# Side-chain replacements in a nanobody against an Rrf2 family regulator

The target, an Rrf2 family transcriptional regulator from Holophagaceae: MPIFSLSVFYAFRTLGHLRGPGEGWVRVEILSERTAAPGPFLAKVLQALQKAGVVDSLRGRNGGFRLRVAPTGLPLAAIVDALDGTGWRHACLLGVGTCTGRAGCPAEACCRDLRDKLVAELERLTVADLGPILAAAPLQEAAVQMGA

The starting nanobody: DVQLVESGGGLVQAGGSLRLSCAASGFTSDIVVDYWGRQAPGKGREWVSGIDVSSGSTAYASSVKGRFTISRDNAKNTLYLQMNNLKPEDTALYYCVKASEYLDDSGYYYKSKRYWGQGTQVTVSS

Co-folded model of the target and the binder:
Amino acid sequence: MPIFSLSVFYAFRTLGHLRGPGEGWVRVEILSERTAAPGPFLAKVLQALQKAGVVDSLRGRNGGFRLRVAPTGLPLAAIVDALDGTGWRHACLLGVGTCTGRAGCPAEACCRDLRDKLVAELERLTVADLGPILAAAPLQEAAVQMGA
Amino acid sequence: DVQLVESGGGLVQAGGSLRLSCAASGFTSDIVVDYWGRQAPGKGREWVSGIDVSSGSTAYASSVKGRFTISRDNAKNTLYLQMNNLKPEDTALYYCVKASEYLDDSGYYYKSKRYWGQGTQVTVSS
């Protein structure tokens, strides 16, 4: 089960293909092709990131999307915060809710430790790391998994 | 050698303002982006705002957008964060980061090095 929303899932598959400011724009069709992800859904994710101030957009034939700052200046945790808010930092890894110290949860200590390590890694990794990650772990066909 | 020193923190009442500075020395190259992060007690590190060195383009976390302004003074080699309308939830250790970025020998992968300041404490009382 994904810990993160589908928006974050596609953001991580996509942002490594974007360029920084002062470089060229990348069209959503190109991103869809490179990620094997549905264009309309990618467009929604990228628009949400644009509203959150992480990417810029330019309309028209020569437009597309690009990052507002160089990739190494955008920790992956900032991407999750932008799309999902900050609740993920305290969420139950089993997906049943927020870890608020519920009495009798048999997994509380282990899930807290694993979640805290995940948060720390997303604070350490940046958008600059997404290219090498994607090259090492080729993408599966996400469209089949979303709604076949 | 490379040093980043933050200043301007302190105790302020809610609604107040502070201006943080990050003075840099010893840098000779290829920094592409500066950013501010913060760490509240018992919390992880939160990215706050970044500024692209060459273009001046800025980005902000939604929690601070409209209240905080990042800027640079290239002549003084100093990064700033103007913080207005401060709230108790802004209480944190604020640190600056400067990051370089370069392609590896293959030309395919970016590598980066990040330089971290030690931080300056901001405390916002209610």

The site centres on the target's R68–P75 segment, flanked by P21, E123, R124 and P132. Residues are numbered sequentially along each chain, not by an antibody scheme. All structures and outcomes here are computed, and none is measured. Each design modifies the template, meaning the best binder so far, initially the starting nanobody.

## Y35N

Binder Y35, in CDR1, rests against target G73. For Y35N, the model expects binding to hold. Asparagine only grazes G73, suggesting that the ring contributes little. The template stays.

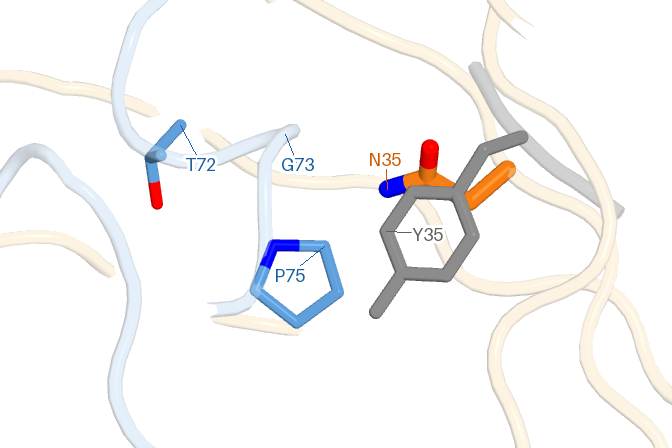
Y35N beside target T72, G73 and P75, with the old side chain gray, the new one orange and target residues blue. In every panel, a dashed line is a polar contact in that particular model; the text counts only contacts that most of the models share.

## V32P, A99L and S100G

Binder V32 contacts target A70, while A99 and, faintly, S100 meet target T72. These replacements are expected to weaken the complex greatly and are dropped. No reliable pose emerges; proline may distort CDR1, or leucine may crowd T72.

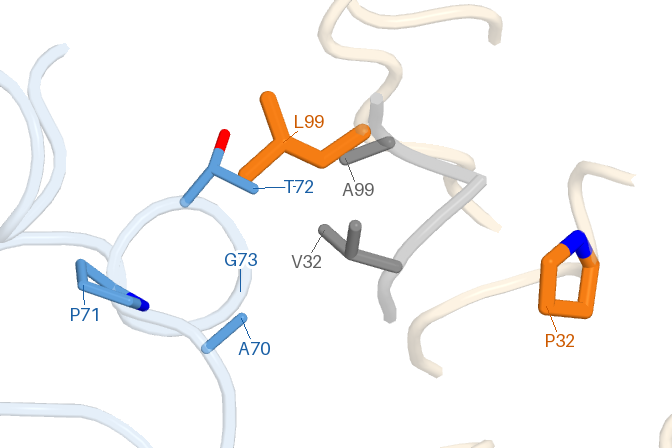
A99L and V32P, laid onto the template's pose, near target A70–G73.

## S57Y, E101Y and R114E

Binder S57, E101 and R114 hydrogen-bond to the backbones of target R68, T72 and R124, respectively. With all three replaced, the predicted outcome is a steep decline, and the template stands. The model cannot place this binder confidently. Added bulk or charge reversal could be responsible.

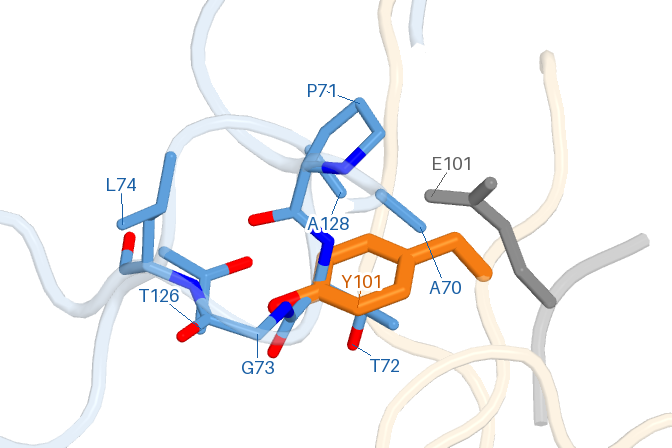
E101Y, laid onto the template's pose, near target A70–L74, T126 and A128.

## V33E, S55I and E101I

Binder V33 lies against target V69, A70, T72 and G73, while S55 meets target P21 and E101 bonds to T72. Compared with the template, this design shows a large loss of predicted affinity and is discarded. Its pose is uncertain. Burying a charge at position 33 is a plausible cause, though not an isolated one.

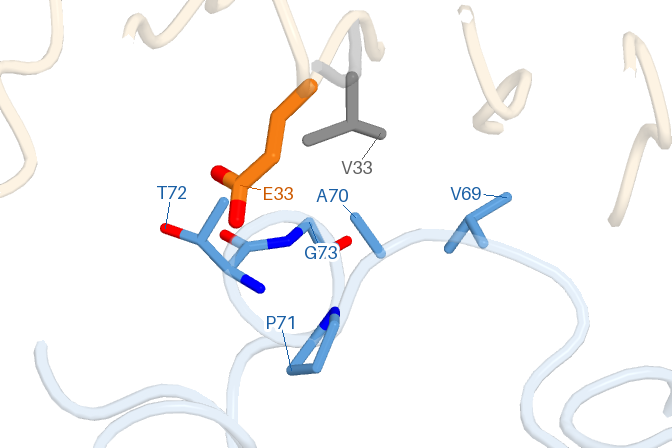
V33E, laid onto the template's pose, near target V69–G73.

## T58G

Binder T58, in CDR2, hydrogen-bonds through its backbone to target R68. Carrying T58G, the binder is predicted to attach far more firmly and becomes the template. The bond persists while the pose shifts: binder S57 settles against target R68, A59 meets V69, and W47 takes over from R45 in bonding to target E123. Glycine's backbone freedom may permit this reseating.

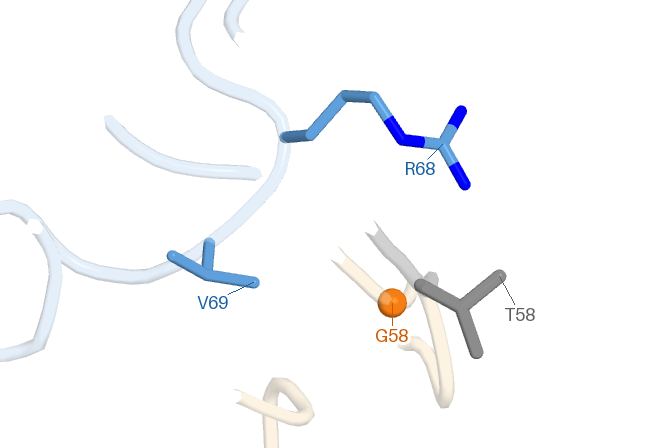
T58G beside target R68 and V69.

## D52E

Binder D52 contacts target P21 and V69 and hydrogen-bonds to the A70 backbone. For D52E, the model expects binding to fall sharply, so aspartate stays. No dependable pose remains. Since charge is conserved, the extra methylene probably misplaces the carboxylate.

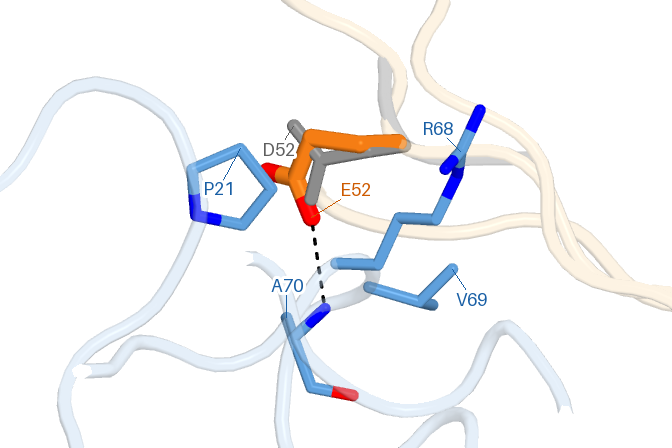
D52E near target P21 and R68–A70.

## S55N

In the current template, binder S55 only brushes target P21 and R68. S55N is expected to strengthen the complex and is carried forward. Asparagine rests on P21, and binder V33, A59 and E101 gain contacts with target A70, R68 and P71, respectively. The longer side chain seems to close a small gap.

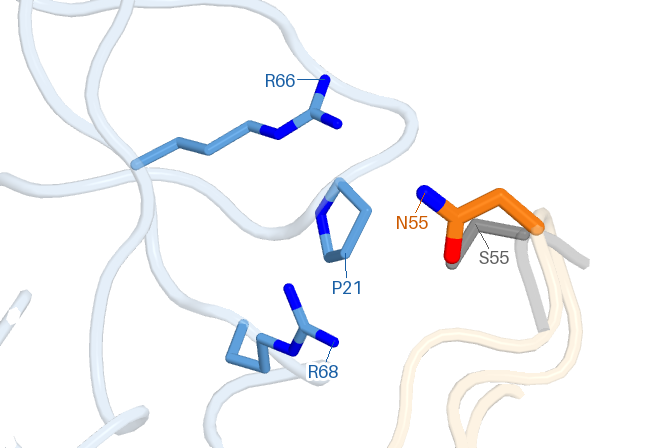
S55N near target P21, R66 and R68.

## Y35M, G50S and I51R

Binder Y35 lies against target G73, while G50 and I51 skim target V69. The computed outcome of replacing all three is improved binding, making this design the template. S50 fits against V69 and G73 and hydrogen-bonds to the G73 backbone, a bond that binder W47 loses. Binder Y109 gains contact with target P132 and A135, and S112 bonds to T72. M35 and R51 scarcely reach the target, but the three contributions cannot be separated.

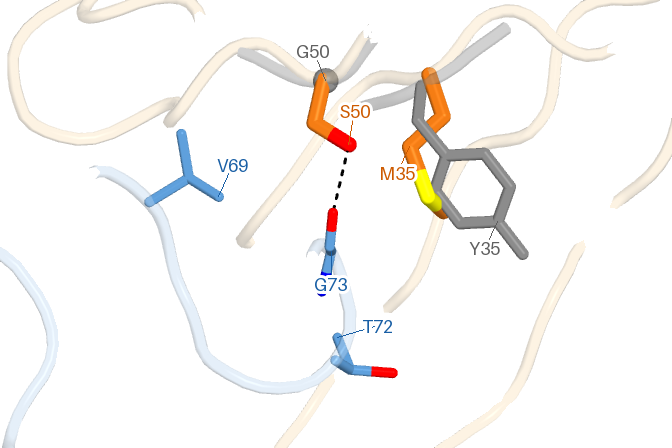
G50S and Y35M beside target V69, T72 and G73.

## N55Y

Binder N55 sits on target P21. Compared with the template, the binder carrying N55Y shows about the same predicted affinity and is not adopted. Tyrosine covers both P21 and G22, so extra surface here apparently adds little.

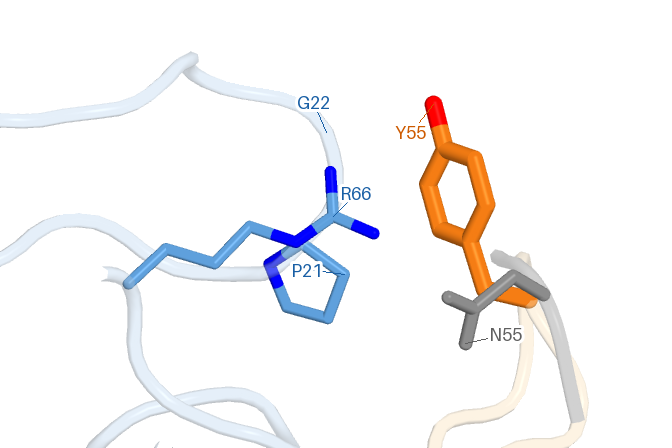
N55Y near target P21, G22 and R66.

## S57A, E101T and Y109W

Binder S57 contacts target R68, E101 engages target P71 and T72, and Y109 lies along target G131, P132 and A135. With these replacements, the binder is predicted to attach about as firmly, and the template stays. A57 still meets R68, but T101 and W109 make no lasting contact. The lost CDR3 contacts may therefore be dispensable.

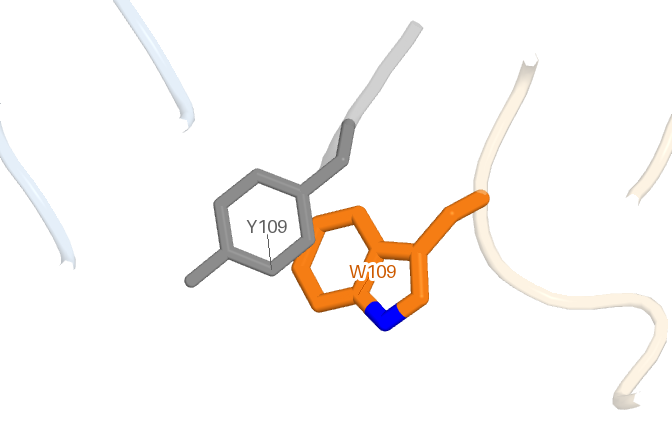
Y109W, with the old binder laid onto the new pose and no target residue close enough to draw.

## V32Q

Binder V32 leans on target A70. For V32Q, the model expects binding to hold, and valine is retained. Glutamine hardly reaches A70, which suggests that this contact is peripheral.

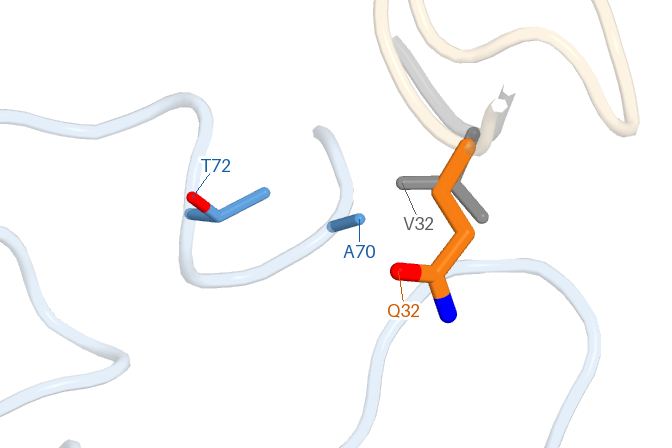
V32Q near target A70 and T72.

## M35Y, D52Q and E101L

Binder M35 grazes target T72 and G73, while D52 and E101 bond to the backbones of target A70 and T72. These replacements are expected to weaken the complex severely and are dropped. Y35 meets G73, Q52 keeps aspartate's contacts, and L101 keeps its packing without the hydrogen bond. Binder N55, K65 and S112 lose interactions with target P21, A52 and T72. The contacts do not clearly explain so large a decline, although the lost charge at position 52 may matter.

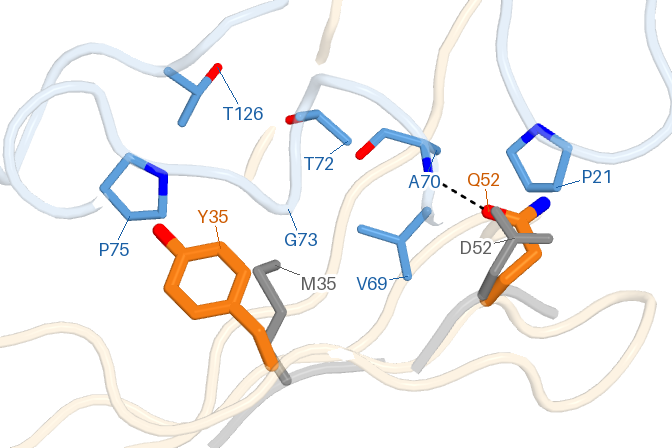
D52Q and M35Y near target P21, V69, A70, T72 and G73.

## N55I

Binder N55, the partner of target P21, becomes isoleucine. The modelled outcome is essentially no change in binding, and the template stands. I55 keeps the P21 contact, and binder S57 gains a bond to the target's R68 backbone. Reaching P21 appears to matter more than polarity.

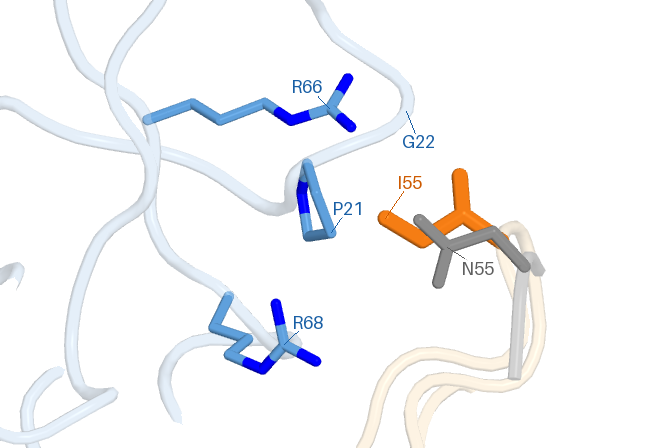
N55I near target P21, G22, R66 and R68.

## S54F

Binder S54 lightly touches target P21 and G22. Compared with the template, S54F shows no appreciable change in predicted affinity and is not kept. The ring lies against both residues, again suggesting little reward for covering more of this loop.

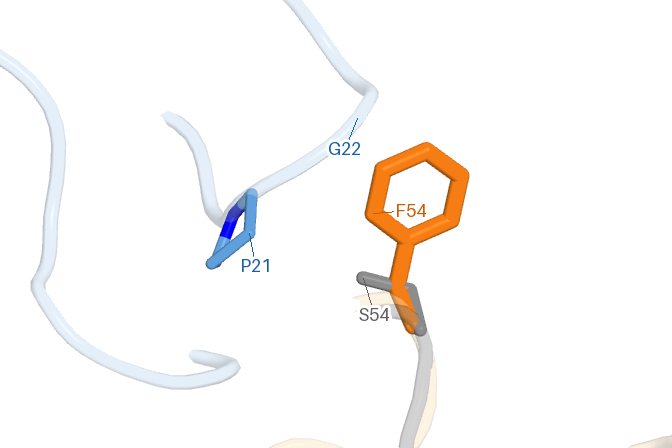
S54F beside target P21 and G22.

## S50G, D52S and N55S

Binder S50, D52 and N55 together engage target P21, V69, A70 and G73. With all three shortened, the binder is predicted to attach far less firmly, so the template is retained. The pose moves, and none of the new residues holds a stable contact. These CDR2 side chains probably anchor the binder as a group.

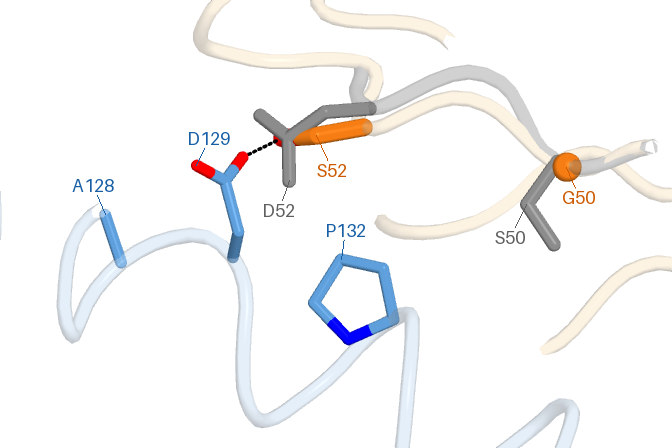
D52S and S50G, with the old binder laid onto the new pose, near target A128, D129 and P132.

## V32I, R51K and S100G

Binder V32 contacts target A70, while R51 and S100 only skim target V69 and T72. For these replacements, the model expects binding to hold, leaving the template unchanged. I32 reaches both A70 and T72, K51 has no persistent contact, and G100 remains marginal. All three positions appear to tolerate modest changes.

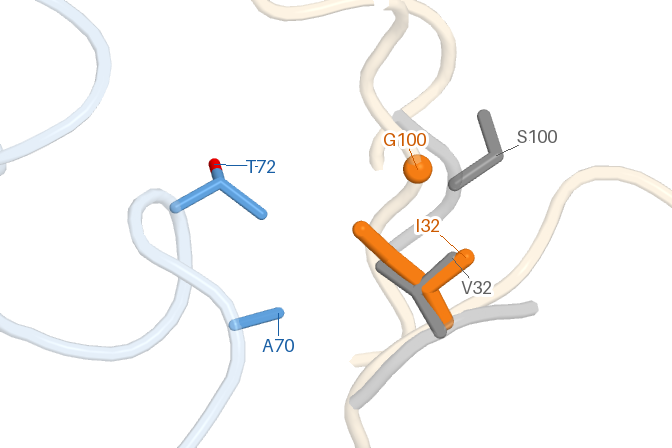
V32I and S100G near target A70 and T72.

## The design carrying Y35M, G50S, I51R, S55N and T58G

The best design overall: DVQLVESGGGLVQAGGSLRLSCAASGFTSDIVVDMWGRQAPGKGREWVSSRDVSNGSGAYASSVKGRFTISRDNAKNTLYLQMNNLKPEDTALYYCVKASEYLDDSGYYYKSKRYWGQGTQVTVSS

It is predicted to bind far better than the starting nanobody, and its interface is modelled with confidence.

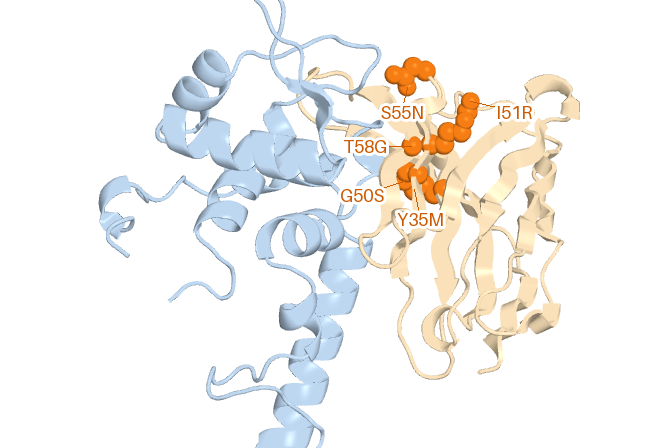
The final complex, with the target pale blue, the binder pale orange and side chains that differ from the start as orange spheres.

## What the target wants from a binder

The predictions favor a CDR2 fitted closely to target P21 and R68–G73, where backbone groups offer hydrogen bonds to short polar side chains. In the binder, this means aspartate at 52, glycine at 58, and a residue at 55 that reaches P21, with asparagine, isoleucine and tyrosine serving similarly. Serine at 50 bonds to target G73, although its benefit is seen only alongside M35 and R51.

Around this core, binder V33 meets target G73, W47 covers target P75 and A78, and S112 and R114 bond to target T72. Added bulk at binder positions 32 and 54, or beyond asparagine at 55, brings no predicted gain. The predictions argue against replacing D52, even with glutamate, and against shortening residues 50, 52 and 55 together. V32P, V33E, S57Y, A99L, E101Y and R114E also warrant caution, though each appears only in combination with other replacements.